Q: How can an antibody Fv grip a largely helical surface where greasy side chains lie among charged and polar ones?

A: It has to cover the hydrocarbon while leaving buried polar groups with partners. The surface here belongs to a DUF86 domain-containing protein from Thermocrinis. Every structure and binding outcome discussed is computed, with nothing measured.

Q: The target sequence is: MSKKRKDWRLYLLDMLECIKRIENYVEGLSYEQFLMDDKTKDAVVRNIEIIGEAARNIPKEIQTRYSHIPWAEIISTRHVIAHDYFDLDYEIIWSIIVQDIPVLKRELELILKEINNQPSFDL

The starting antibody, numbered sequentially along each chain, is: VH: EVKLVESGPELKKPGETVKISCKASGFKITYFAMNWVKQAPGKGLKWMGWITTIWSFPTYADDFKGRFAFSLETSASTAYLQINNLKNEDTATYFCARDDRGLFSLYYWGQGTTLTVSS VL: DIVMTQAPATLSVTPGDRVSLSCRASQSVGTDLYWYQQKSHESPRLLLKYASTLESGIPSRFSGSGSGSDFTLTINSVEPEDVGMYYCQNYHNLQITFGGGTKLEIK

Predicted structure:
Amino acid sequence: MSKKRKDWRLYLLDMLECIKRIENYVEGLSYEQFLMDDKTKDAVVRNIEIIGEAARNIPKEIQTRYSHIPWAEIISTRHVIAHDYFDLDYEIIWSIIVQDIPVLKRELELILKEINNQPSFDL
Amino acid sequence: EVKLVESGPELKKPGETVKISCKASGFKITYFAMNWVKQAPGKGLKWMGWITTIWSFPTYADDFKGRFAFSLETSASTAYLQINNLKNEDTATYFCARDDRGLFSLYYWGQGTTLTVSS
Amino acid sequence: DIVMTQAPATLSVTPGDRVSLSCRASQSVGTDLYWYQQKSHESPRLLLKYASTLESGIPSRFSGSGSGSDFTLTINSVEPEDVGMYYCQNYHNLQITFGGGTKLEIK
Repeated sequence: MSKKRKDWRLYLLDMLECIKRIENYVEGLSYEQFLMDDKTKDAVVRNIEIIGEAARNIPKEIQTRYSHIPWAEIISTRHVIAHDYFDLDYEIIWSIIVQDIPVLKRELELILKEINNQPSFDL
Repeated sequence: EVKLVESGPELKKPGETVKISCKASGFKITYFAMNWVKQAPGKGLKWMGWITTIWSFPTYADDFKGRFAFSLETSASTAYLQINNLKNEDTATYFCARDDRGLFSLYYWGQGTTLTVSS
Repeated sequence: DIVMTQAPATLSVTPGDRVSLSCRASQSVGTDLYWYQQKSHESPRLLLKYASTLESGIPSRFSGSGSGSDFTLTINSVEPEDVGMYYCQNYHNLQITFGGGTKLEIK
């Protein structure tokens, strides 16, 4: 069976791209302004869901190596932001944007820096 | 009203482990990161780090990487600070604290937990 | 890493005096600067946000000024109840940093 080293690195890059999009969408907004902006809310939610799906594709051995990252919580984010059908909890979504997203961004950037500094890195 | 209540005073020996709790009540729908702050006797405030409340994602200040662990029990509205392999310099008051609406300032404070580590 | 330096370390005053407490950041932090009061055996209390915004319930004799790297907390007319420690605090790049504190005492 072939290794998936290239595949999972692409998922890390996907997560970072989604984070950058979220940051751009909410730049300069207060929570109250965010609540009034249906397009931004939809765009943020979509990118949060993509982050969770990309994280699901990270191999278990990589998740274990970086176990300080809450992979399970990130993967299942859809379950905590949705109450029923289309009933979203925007206070939770805003909390993810302002609290969790900056921390995740830093940690993903550190992983990529580690990989680039170790050309023989084999996962 | 929002209230942070910490567990009672601890007396420990070097090498032991302590787990301090911080129970939130009157909690608003909006979740806020829980911060931990150390104050050694006669000394100033030193930020230890925080834990986010949605992903339970800890961040530790450089001096607190290693023996210190933050955790949450969301169902009990309680945050925890665990200190492993206690040292005499861990003698301090430990505060939990959070902002009203963000990460930048600390509006709500627990009453502090006094930890004494001595032989 | 940002270093927050407070001066003076101790400030002895007479009630009614106008006093100023200094906080200096090692690099520009814009207005991400917060002030706290801590009375003996108590938890800290937030006084000001964003360098100059007075928190609800804080007496109007407290005010803040500055931006960038030099900040001042001013107590326009000191009351005996103002005795205690005063800390500045910055938020930068996922880090919270406190200054070393200024002790305010009555002569």

Taking this as the baseline, predict the consequence of heavy T52D, heavy I54V and light L94Y for target engagement.

A: Probably much weaker engagement. In the baseline, heavy Thr52 hydrogen-bonds to target Asp100, heavy Ile54 rests on target Ile92, Ser95 and Ile96, and light Leu94 covers target Pro102, Val103 and Arg106. The variant cannot be placed reliably. An aspartate beside Asp100 could be repelled, but no edit is isolated.

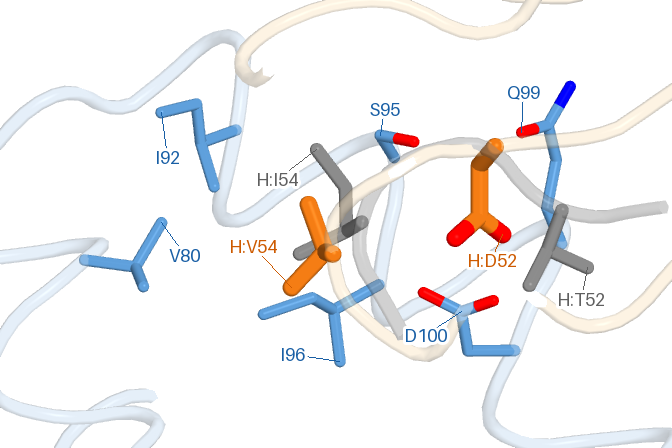
Heavy I54V and T52D near target Ile92, Ile96 and Asp100, with old side chains gray, new ones orange and target residues blue. Only one of the repeated predictions is pictured each time, with dashes for its possible hydrogen bonds; the text counts only contacts that most of the models share.

Q: Characterise the effect of heavy F57L on binding.

A: Unfavourable: predicted binding suffers. Heavy Phe57 spans target Ile69, Pro70, Val103, Leu104 and Glu107. Leucine keeps the middle of that patch but loses Ile69 and Glu107, although heavy Tyr31 gains contact with target Ile92. In this loop setting, the smaller side chain seems to cover too little.

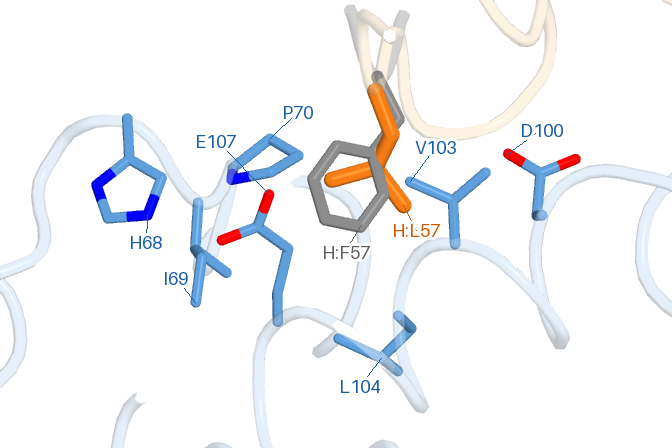
Heavy F57L beside target Ile69, Pro70, Val103, Leu104 and Glu107.

Q: After light L94W, does the antibody bind more or less avidly?

A: Less avidly, the prediction suggests. Of leucine's target partners, tryptophan retains Pro102 and loses Val103 and Arg106. The broad, rigid ring may fit this surface less well than a compact branched chain.

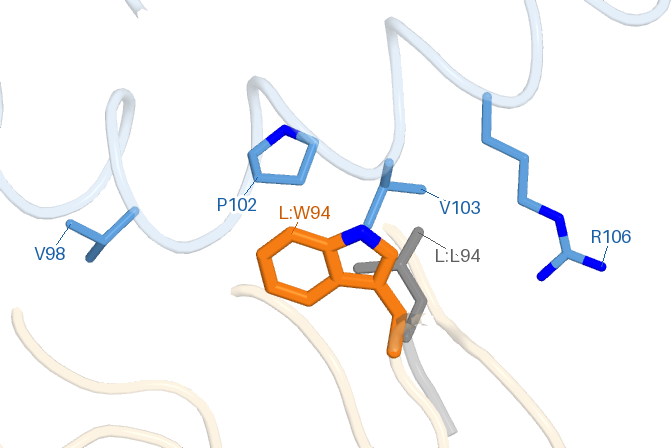
Light L94W beside target Pro102, Val103 and Arg106.

Q: Do heavy T52S, heavy S56Y and light L94E make the association less stable?

A: Yes, it is predicted to become far less stable, and no trustworthy arrangement emerges. Serine lacks the methyl of heavy Thr52, tyrosine adds bulk where heavy Ser56 only grazes target Asp100, and glutamate puts charge at a greasy contact. Any of these could contribute.

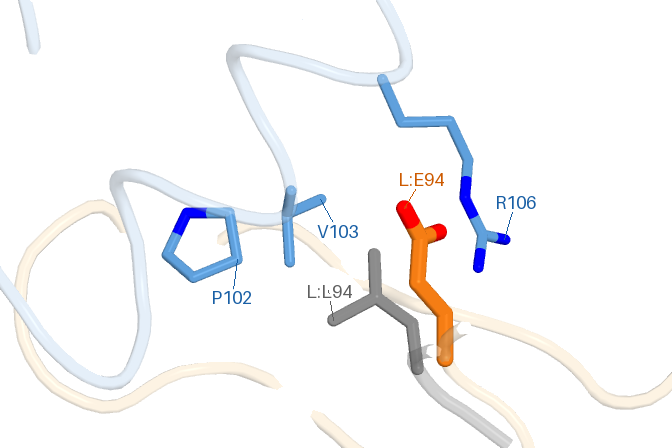
Light L94E, laid onto the baseline's pose, near target Pro102, Val103 and Arg106.

Q: What do heavy A33T, heavy F57Q and light L94Y mean for engagement?

A: Engagement is expected to be much weaker. Heavy Ala33 lies against target Gln99 and makes a backbone hydrogen bond to it, so threonine might crowd that spot. Glutamine also makes the greasy contact at heavy 57 polar. With the variant's position uncertain, these remain guesses.

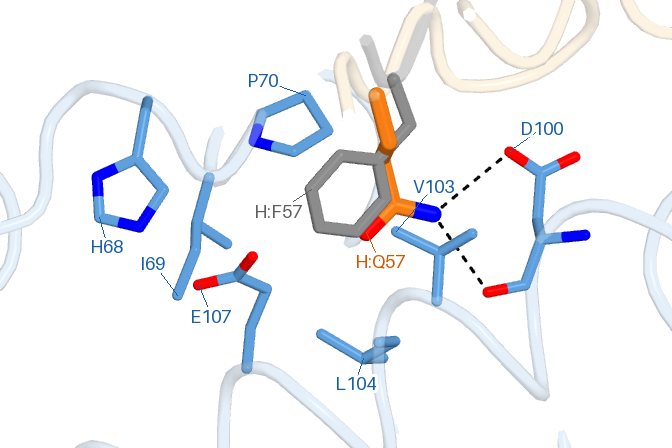
Heavy F57Q near target Ile69, Pro70, Val103 and Leu104.

Q: Characterise the effect of heavy I29H, heavy T53Y and light L94E.

A: Unfavourable: modelled binding declines. Heavy 29 goes from no steady contact to brushing target Glu91. Heavy Tyr53 loses threonine's backbone hydrogen bond to target Gln99, and heavy Ile54 slips off target Ser95. Light Glu94 keeps target Pro102 and Arg106 but loses Val103, and no salt bridge appears. The losses plausibly add up.

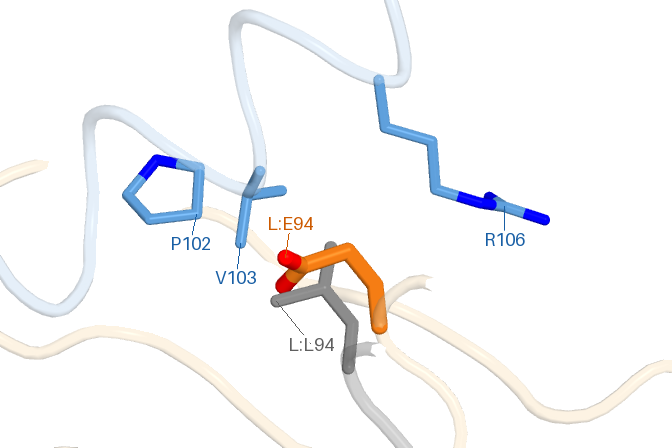
Light L94E beside target Pro102, Val103 and Arg106.

Q: With heavy Y31K, is binding more or less avid?

A: More avid, by prediction, and this variant becomes the baseline. Heavy Tyr31 offers backbone hydrogen bonds to target Ser95 and Gln99. Lysine instead lies against target Glu91 and forms a salt bridge with it. Pairing that acid with a flexible, positive side chain is the likely benefit.

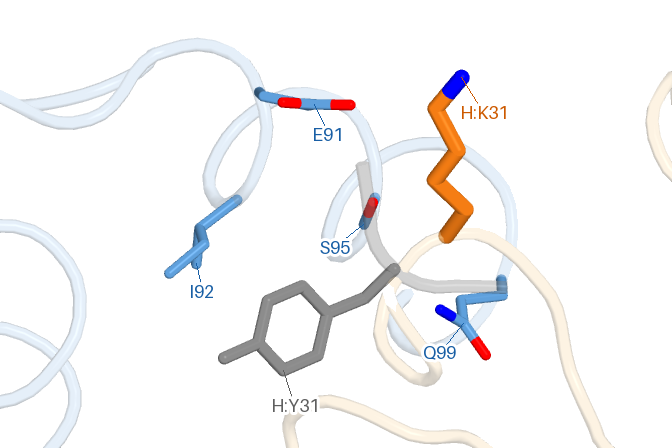
Heavy Y31K near target Glu91, Ser95 and Gln99.

Q: Do heavy F32H, heavy T59K and light L94H destabilise the association?

A: Yes, severely in the prediction, which finds no dependable placement. In the baseline, heavy Phe32 just reaches target Gln99, and heavy Thr59 skims target Val103 and Arg106. Lysine could repel that arginine, and histidine is more polar than light Leu94, but the effects cannot be separated.

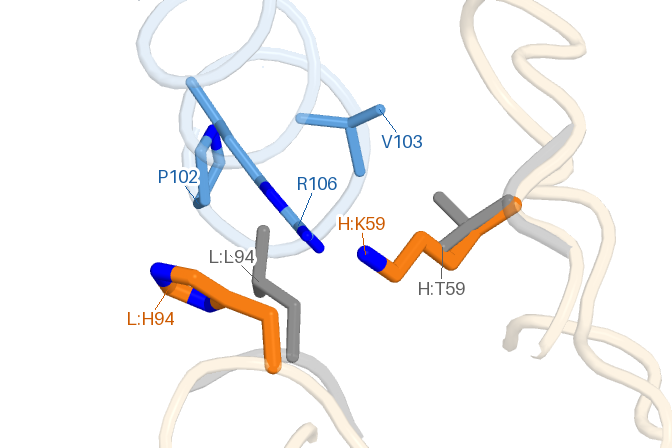
Light L94H and heavy T59K, laid onto the baseline's pose, near target Pro102, Val103 and Arg106.

Q: Predict the consequence of heavy I54V, S56G and F57L.

A: Probably stronger engagement, so all three enter the baseline. Heavy Val54 keeps isoleucine's partners, and heavy Gly56 lightly meets target Pro70 as well as Asp100. Heavy Leu57 again gives up target Ile69 and Glu107, but now reaches Asp100. Heavy Thr52 gains packing against target Val103, and heavy Trp55 against target Thr77.

Since F57L alone is unfavourable, its neighbours evidently matter. Smaller side chains and glycine's flexibility may let the whole loop settle closer.

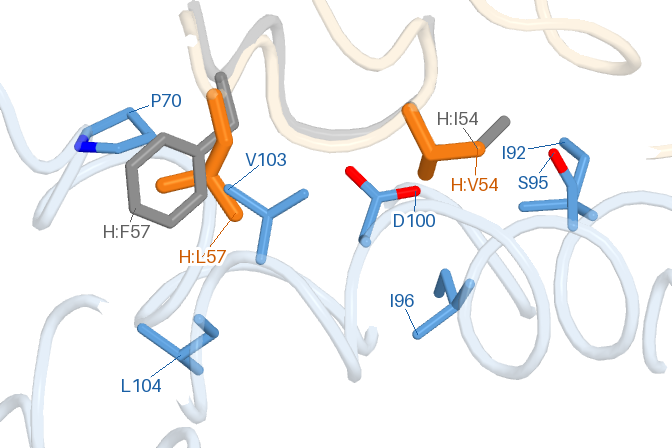
Heavy F57L and I54V among target Pro70, Ile92, Ile96, Val103 and Leu104.

Q: How do heavy T30N, heavy P58R and light I96M affect binding?

A: Unfavourably: computed binding suffers. Heavy Thr30 makes backbone hydrogen bonds to target Ser95 and Gln99, whereas asparagine merely grazes target Val80 and Ile92. Heavy 58 swaps faint contacts with target His68 and Glu107 for one with Arg106, and light 96 stays clear of the target.

Heavy Thr53 also loses its bonds to Gln99, and heavy Thr52 leaves Val103. New links, including heavy Lys31 to target Asp89 and heavy Asp99 to target Gln99, apparently fail to compensate.

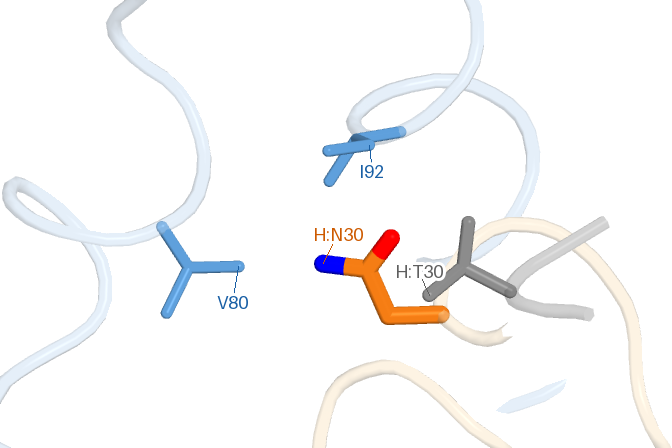
Heavy T30N near target Val80 and Ile92.

Q: After heavy T30P, G56S and L57N, does the antibody bind more or less avidly?

A: Much less avidly, the model suggests. Heavy Pro30, which has no backbone NH, loses the bonds to target Ser95 and Gln99. Heavy Ser56 makes no steady contact, and heavy Asn57 keeps target Pro70 and Val103 but loses Asp100 and Leu104. Heavy Thr53 again lets go of Gln99, while heavy Lys31 gains Asp89. Disrupted hydrogen bonding and poorer greasy cover probably both count.

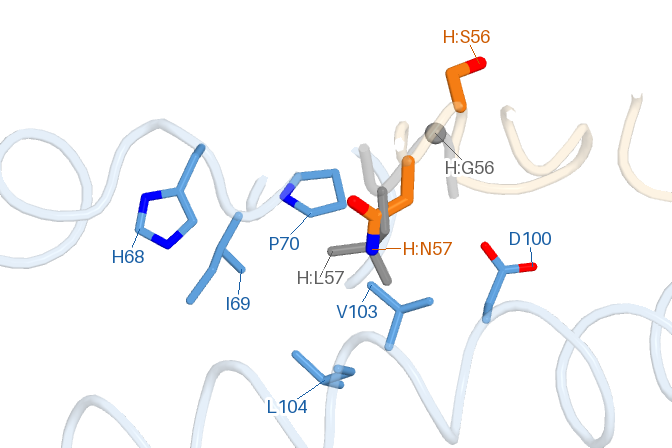
Heavy L57N and G56S near target Pro70, Asp100, Val103 and Leu104.

Q: Does heavy F32Y make the association less stable?

A: No, predicted stability is about the same, and the baseline stands. Both rings only skim target Gln99. Tyrosine also brushes target Ser95, but its hydroxyl finds no hydrogen bond on the target, which may explain the indifference.

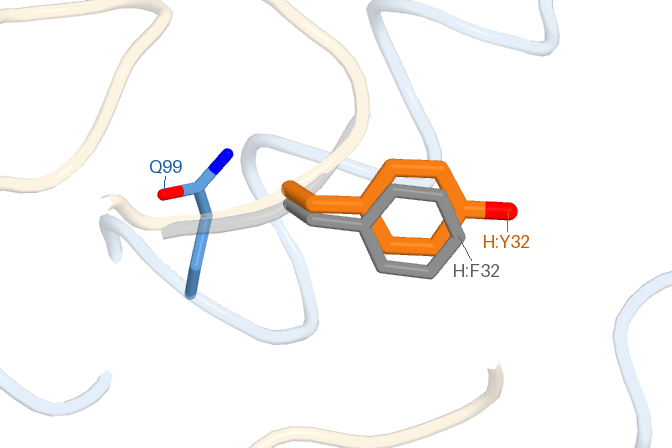
Heavy F32Y beside target Gln99.

Q: Predict engagement with heavy F32Y, heavy F104K and light Y91F together.

A: Probably stronger engagement, and this becomes the baseline. Heavy 32 still only grazes target Gln99, the other two positions have no steady target contact before or after, and light Leu94 loses target Val103. The contacts do not explain the gain. F32Y alone is neutral, so the other edits or the combination may act indirectly.

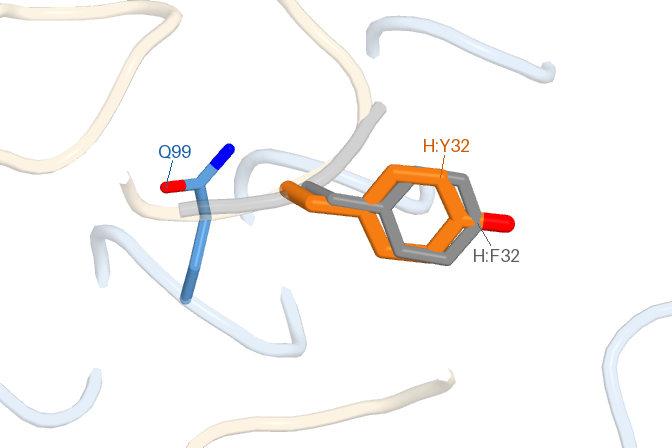
Heavy F32Y near target Gln99.

Q: Characterise the effect of heavy K31Y, Y32S and V54I.

A: Neutral: predicted binding is essentially unaltered, so the baseline is kept. Heavy Tyr31 replaces lysine's salt bridge to target Glu91 with a hydrogen bond and drops the backbone bond to target Ser95. Heavy Ser32 still brushes target Gln99. Heavy Ile54 adds target Asp100, while heavy Leu57 loses a contact with target Ile69 that it makes in this baseline. Gains and losses may cancel.

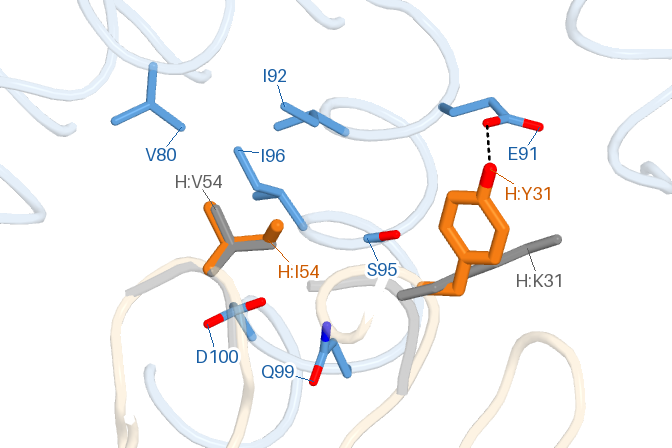
Heavy V54I and K31Y near target Glu91, Ile92, Ser95, Ile96 and Asp100.

Q: Which design comes out best overall?

A: The one carrying heavy Y31K, F32Y, I54V, S56G, F57L and F104K with light Y91F. It is predicted to bind far better than the start, with a confidently modelled interface.

Its sequence is: VH: EVKLVESGPELKKPGETVKISCKASGFKITKYAMNWVKQAPGKGLKWMGWITTVWGLPTYADDFKGRFAFSLETSASTAYLQINNLKNEDTATYFCARDDRGLKSLYYWGQGTTLTVSS VL: DIVMTQAPATLSVTPGDRVSLSCRASQSVGTDLYWYQQKSHESPRLLLKYASTLESGIPSRFSGSGSGSDFTLTINSVEPEDVGMYYCQNFHNLQITFGGGTKLEIK

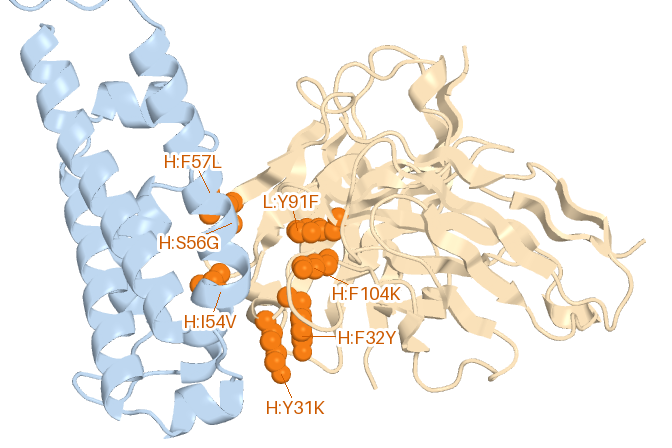
The whole final complex, with the target pale blue, the antibody pale orange and side chains that differ from the start as orange spheres.

Q: What does this target want from a binder?

A: The predictions favour a greasy centre held by polar bonds. Heavy Trp55, never varied, lies among target Ile74, Ile96, Ile101 and Leu104 and hydrogen-bonds to Thr77. Around it, they favour valine or isoleucine at heavy 54 and a hydrophobic residue at heavy 57, with leucine succeeding alongside Val54 and Gly56. Light 94 does best as leucine, against target Pro102 and Arg106.

Heavy Thr30, Ala33, Thr52 and Thr53 supply hydrogen bonds to target Ser95, Gln99 and Asp100. Heavy Lys28 and Lys31 pair with target Glu91, though a hydrogen-bonding tyrosine at 31 can serve in some settings.

The predictions disfavour tryptophan at light 94. More tentatively, because those edits come in groups, they argue against polar residues there or at heavy 57, and against replacing the hydrogen-bonding threonines.